The target is the response regulatory domain of ethylene receptor 2 from Oryza sativa subsp. japonica.

Target sequence: QVILVDSDDTNRAVTHKLLEKLGCLVLSVTSGIQCINSFASAESSFQLVVLDLTMRTMDGFDVALAIRKFRGNCWPPLIVALAASTDDTVRDRCQQAGINGLIQKPVTLAALGDELYRVL

Starting minibinder sequence: NISVKELARLAKKYKDNEELKEIFSAGIQLVIFFDESDKGDEELKEEGKKLFENLKEKLKKVGKKHGIDVEEDIKIVYKIKKDVLNR

Computed backbone of the complex, before any changes:
Amino acid sequence: QVILVDSDDTNRAVTHKLLEKLGCLVLSVTSGIQCINSFASAESSFQLVVLDLTMRTMDGFDVALAIRKFRGNCWPPLIVALAASTDDTVRDRCQQAGINGLIQKPVTLAALGDELYRVL
Amino acid sequence: NISVKELARLAKKYKDNEELKEIFSAGIQLVIFFDESDKGDEELKEEGKKLFENLKEKLKKVGKKHGIDVEEDIKIVYKIKKDVLNR
């Protein structure tokens, strides 16, 4: 099961559909706080977080860091980020935040599938 | 893709307003999604109409919020919707 974190209603709907086309069971949330609350509920085992880095309400890198701190030495999810840019600065910040994959927006089915295959 | 180029132009036109820029960037995402999809899927076409309508409503709200006249931009989005979903 996958958590999709994206504050934009159009992008979230499209990315949710793309993930479903790849065979994922998707829980879409609109904020980093909702994402953290889903882990706190603890009823589902989430193996993957797809995280939009361009959210305004909470820095996407801070969400990734919070996920890593919340899970501790338990099973950490893989985190794949969606970003407007994939330059060296963004790549360095992703590595520092424990983000395992990175896709440049706009997201295509092929790019999403390829990156998920690579990290899983 | 002419629809992607038009939406990119609109995103650049409003580069100093992040909310408007994000709307047109999401529009690009939506066009690419439907360009990659099966054109004969009537359920997907109905979802597309809803997603494009939501995008137009958000454009109206954000334009009004910032005191920016977006009526021509809305017409462009409407034409793009028709072009993408009726082909």

Every structure and binding outcome here is a computed prediction, not a measurement.

Trial 1 makes two edits in binder helix 2, A26V and Q29M. A26 rests against the target's T10, while Q29 lies against the target's V14, P106 and V107 and hydrogen bonds to the V107 backbone. Does this variant represent an improvement in predicted binding?

Result: No, a large regression, and the binder cannot be placed reliably. Methionine cannot reproduce glutamine's hydrogen bonding, and valine may crowd T10, but either edit could be responsible. The starting design stays.

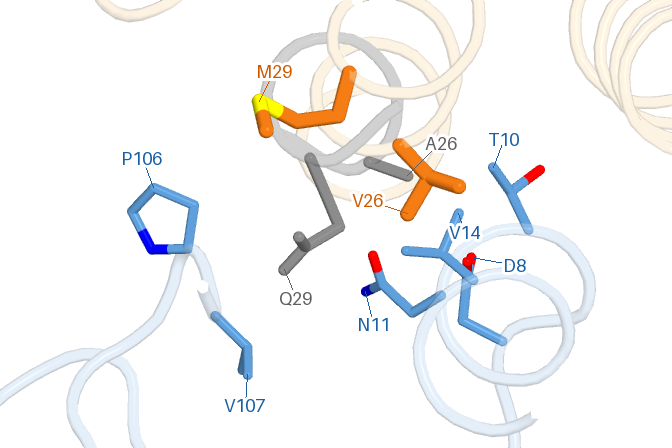
Q29M and A26V, overlaid on the earlier pose near target T10, V14, P106 and V107, with old side chains gray, new ones orange and target residues blue. The close-ups each come from a single predicted structure, whose polar contacts are dashed; the discussion ignores those that don't recur across predictions.

Trial 2 pairs Q29D, at the glutamine that bonds to the target's V107, with L51F in helix 3, where leucine touches the target's A13. Is this variant expected to bind worse?

Result: Yes, far worse, with no dependable pose, so both edits are dropped. Aspartate is shorter than glutamine and lacks its hydrogen bond donor, while phenylalanine may be too bulky opposite A13. The trial cannot separate these explanations.

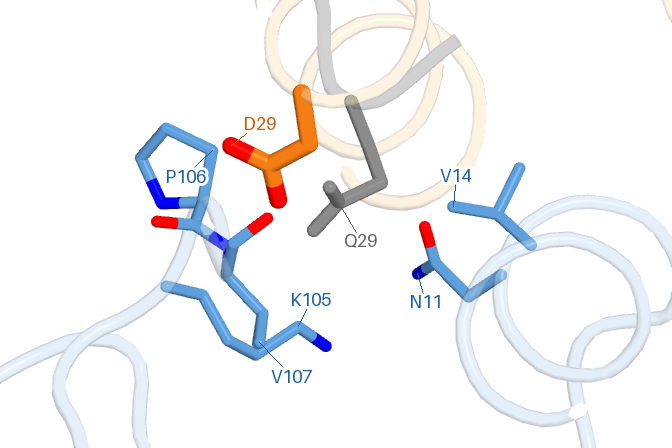
Q29D, overlaid on the earlier pose near target V14, P106 and V107.

Trial 3 makes the single edit L55K in helix 3, where leucine leans on the target's T10. Is L55K predicted to disrupt association with the target?

Result: Yes, severely, and the model finds no convincing placement. Lysine probably brings a charge into a spot better suited to a nonpolar side chain. The binder keeps L55.

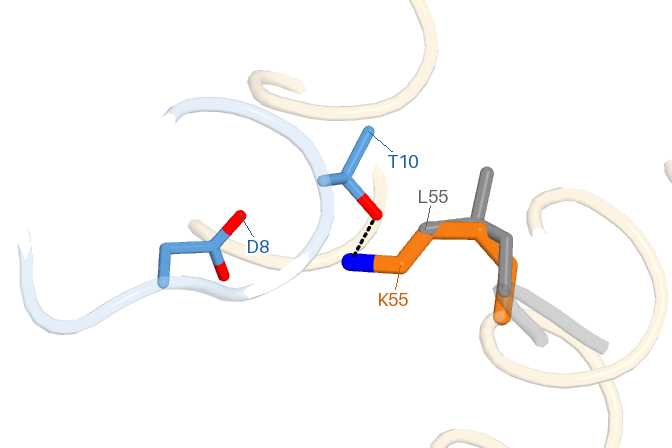
L55K beside target D8 and T10.

Trial 4 combines E47L and Y78K. E47, in helix 3, forms a salt bridge with the target's K17, whereas Y78, in helix 4, has no consistent target contact. Do these edits render the binder less effective in the model?

Result: No, more effective, and this becomes the best design so far. L47 now lies against K17, as does the binder's L44. Lysine has a long hydrocarbon stem beneath its charge, and covering it may be worth more than an exposed salt bridge. An indirect contribution from Y78K remains possible, although K78 also makes no lasting target contact.

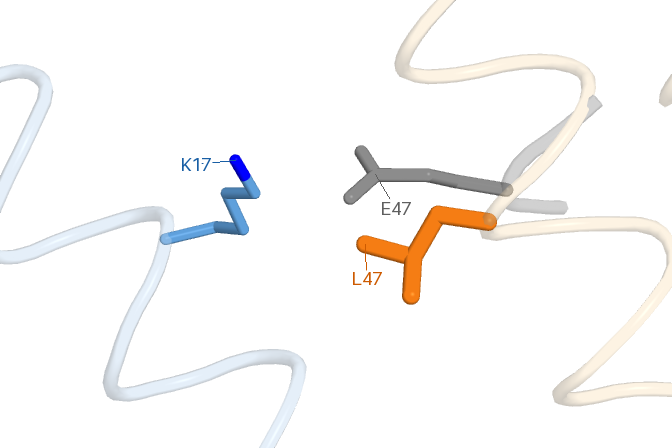
E47L beside target K17.

Trial 5 introduces I32V in helix 2, where isoleucine meets the target's P106. Can you tell whether it improves or worsens predicted binding?

Result: It improves it, and V32 joins L47 and K78 in the best design so far. Valine still meets P106. Being a carbon smaller, it may fit more comfortably against the rigid proline ring, though the contacts alone do not explain the gain.

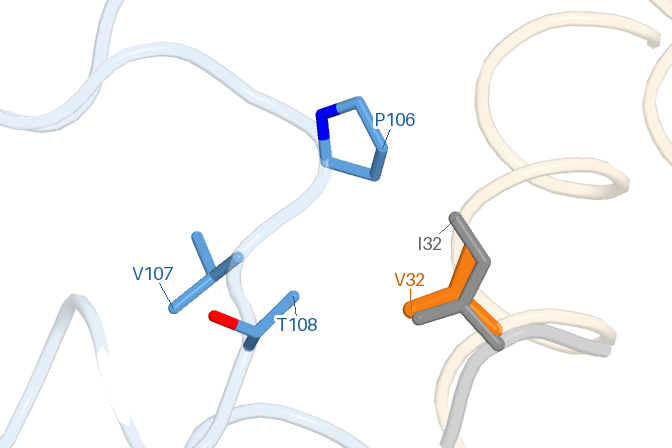
I32V beside target P106, V107 and T108.

Trial 6 brings E36N and L44F. E36, in helix 2, touches the target's T108 and hydrogen bonds to the backbone of its L109, while L44, in helix 3, rests on the target's K17. Is predicted binding gained or reduced?

Result: Greatly reduced, and neither edit is kept. The binder shifts, N36 only grazes T108, and the binder's L30 leaves the target's T10, although F44 reaches both K17 and K21 on the target. Asparagine may be too short for the backbone bond, or the new ring may push the binder out of position.

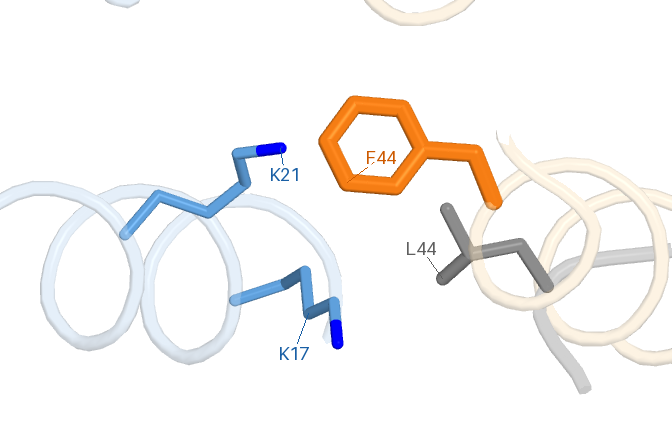
L44F beside target K17 and K21.

Trial 7 couples V32I, restoring isoleucine where valine contacts the target's P106, with E43Y, replacing a helix 3 glutamate that just brushes the target's K17. Does this variant represent a predicted improvement?

Result: No, a large regression with no reliable pose, and it is set aside. Undoing I32V presumably costs something. Yet the design from trial 4 has a defined pose and differs from this variant only at position 43, which implicates the tyrosine. The faint original contact does not reveal why.

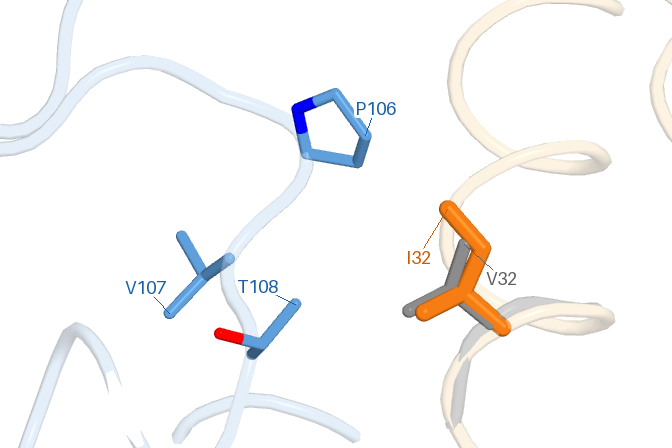
V32I beside target P106, V107 and T108.

Trial 8 changes helix 2 with F33I and E36R. F33 lies across the target's V14, K17 and L18, and E36 engages the target's T108 and L109 backbone. Is this variant going to bind worse in the model?

Result: Yes, much worse. Its placement is uncertain, and both edits are discarded. Isoleucine probably covers less of the target helix than an aromatic ring does, and arginine cannot accept a hydrogen bond as glutamate can. Either could account for the loss.

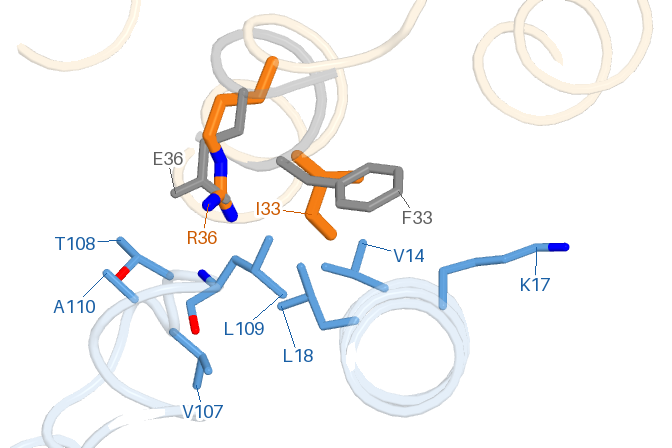
F33I and E36R, overlaid on the earlier pose near target V14, K17, L18, T108 and L109.

Trial 9 tests K58M alone, replacing a helix 3 lysine that forms a salt bridge with the target's D8. Does K58M disrupt the modelled association?

Result: Yes, strongly, leaving no trustworthy pose, so K58 stays. Methionine preserves much of lysine's length but none of its charge, which suggests that the charge matters beside this acidic part of the target.

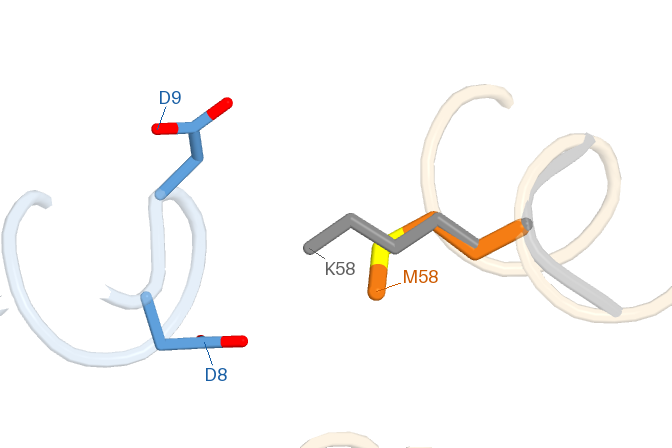
K58M, overlaid on the earlier pose near target D8 and D9.

Trial 10 joins E22A with K49R. E22, in helix 2, lies against the target's R56 and forms a salt bridge with it, while K49, in helix 3, has no regular target partner. Do these edits render the binder less effective, as computed?

Result: No, about equally effective, and they are not carried forward. Neither new residue holds a target contact, but the target's D9 gains a hydrogen bond from the binder's N54 and a salt bridge from its K58. These may offset the lost pairing with R56.

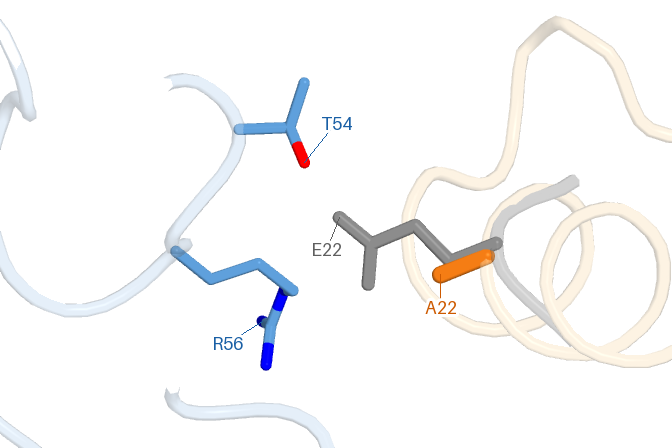
E22A beside target T54 and R56.

Trial 11 takes E22A by itself, again replacing the glutamate paired with the target's R56. Can you tell whether predicted binding improves or worsens?

Result: Neither; it looks neutral, and the best design so far retains E22. A22 scarcely reaches R56, and the binder's K58 again pairs with the target's D9. The R56 bridge appears dispensable, perhaps because the new pairing compensates, and K49R seems to add little in the previous trial.

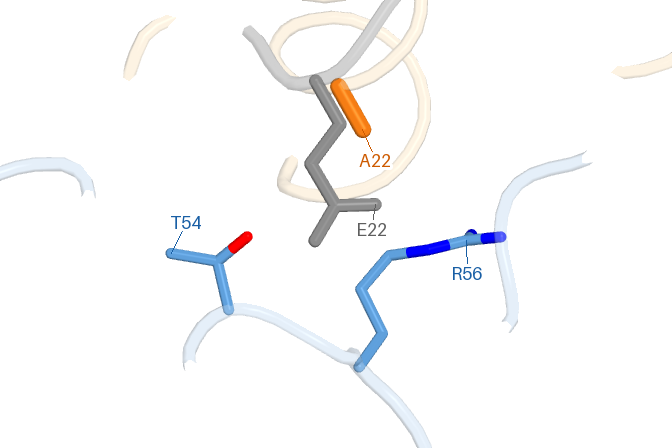
E22A as a single edit, with target T54 and R56.

Trial 12 applies E36L and L44M, replacing the glutamate at the target's T108 and L109 and one of the leucines on the target's K17. Is binding expected to be gained or reduced?

Result: Sharply reduced, with no clear binding arrangement, and the edits are dropped. A leucine side chain cannot hydrogen bond to the L109 backbone, a plausible cause, although methionine at position 44 may contribute.

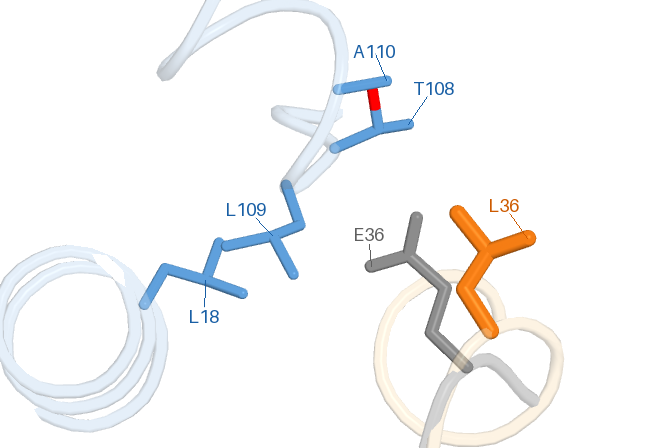
E36L beside target L18, T108, L109 and A110.

Trial 13 combines E22V, at the partner of the target's R56, with L51F, at the leucine touching the target's A13. Does this variant represent an improvement in modelled binding?

Result: No, a steep regression without a credible pose, and it is not kept. Since position 22 tolerates alanine, suspicion falls on the phenylalanine. However, valine is less comfortable in a helix than alanine, so E22V cannot be cleared.

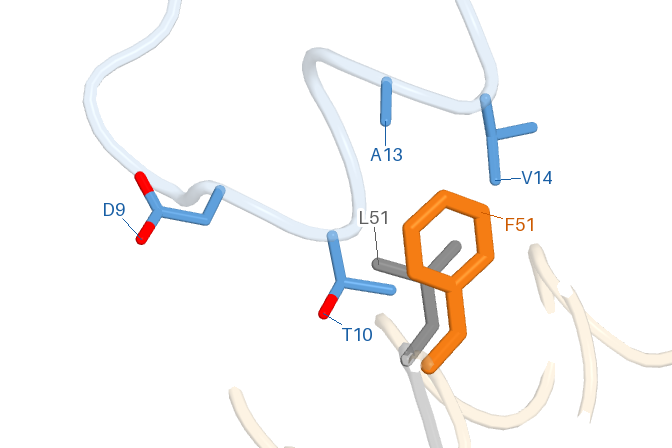
L51F beside target D9, T10, A13 and V14.

Trial 14 makes A26F and L51F, where alanine touches the target's T10 and leucine its A13. Is this variant predicted to bind worse?

Result: Yes, far worse. The model cannot settle on a placement, and both edits are rejected. Large rings may hold the binder away from the target helix. All three variants containing L51F fare badly, which fits crowding, but each also carries another edit.

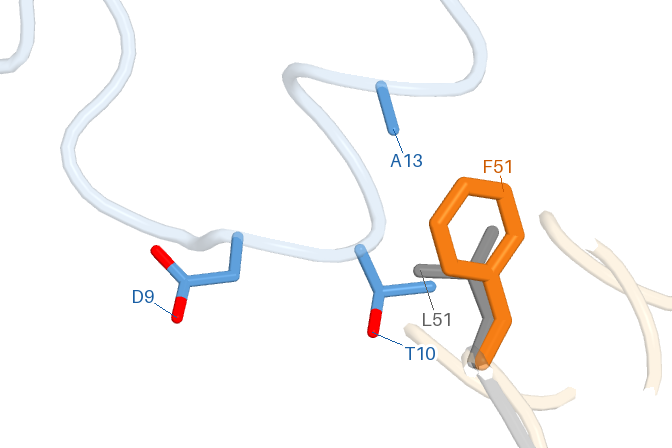
L51F, overlaid on the earlier pose near target D9, T10 and A13.

Trial 15 makes only E36Y, at the glutamate that touches the target's T108 and bonds to its L109 backbone. Is E36Y expected to disrupt association?

Result: Yes, severely, so E36 stays. Tyrosine still rests against T108, but the backbone hydrogen bond is gone. This single edit suggests that contact with T108 is not enough. A need for a hydrogen bond acceptor with glutamate's reach would also fit the asparagine, arginine and leucine variants.

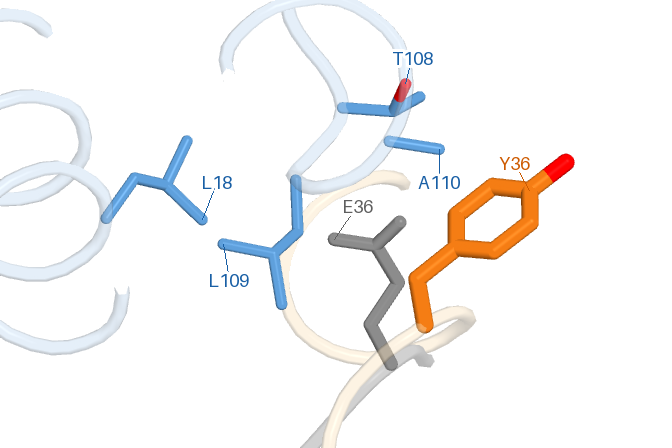
E36Y beside target L18, T108, L109 and A110.

Trial 16 introduces K79R in helix 4, where lysine makes no sustained target contact. Does K79R render the binder less effective in the prediction?

Result: No, about equally effective, and the edit is not adopted. Arginine likewise finds no target partner, and preserving a positive charge away from the interface probably changes little.

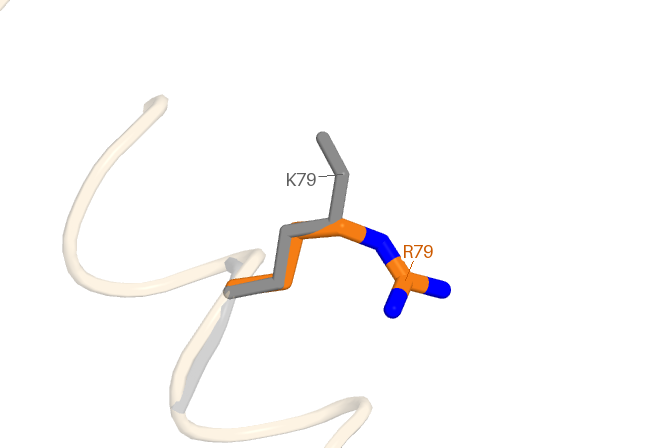
K79R, with no target residue near enough to be drawn.

The best design overall comes from trial 5 and carries I32V, E47L and Y78K. It is predicted to bind far better than the start, with a confidently modelled interface.

Final sequence: NISVKELARLAKKYKDNEELKEIFSAGIQLVVFFDESDKGDEELKELGKKLFENLKEKLKKVGKKHGIDVEEDIKIVKKIKKDVLNR

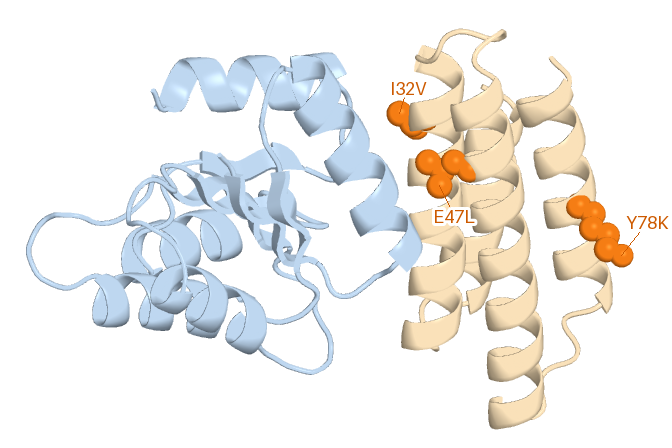
The final complex, with the target pale blue, the binder pale orange and the side chains changed by I32V, E47L and Y78K as orange spheres.

So what does this target want from a binder? The predictions favor a close fit along binder helices 2 and 3, secured by a few polar side chains. Glutamine at 29 and glutamate at 36 bond to the target backbone at V107 and L109, and a positive charge at 58 meets the target's D8. Single edits support the choices at 36 and 58, while the case for Q29 rests on paired edits. The salt bridge from binder position 22 appears optional.

Elsewhere, the predictions favor nonpolar side chains of suitable size. The binder's I28 and compact V32 meet the target's P106, its A26 and L30 meet the target's T10, and its L51 meets the target's A13. Binder F33 spans target V14, K17 and L18, with leucines at 44 and 47 also covering K17. The changes to avoid are those that give up the backbone hydrogen bonds, remove the charge at 58, or put lysine at 55 or tyrosine at 43. With less certainty, the predictions also discourage shrinking F33 or adding bulk at 26 and 51.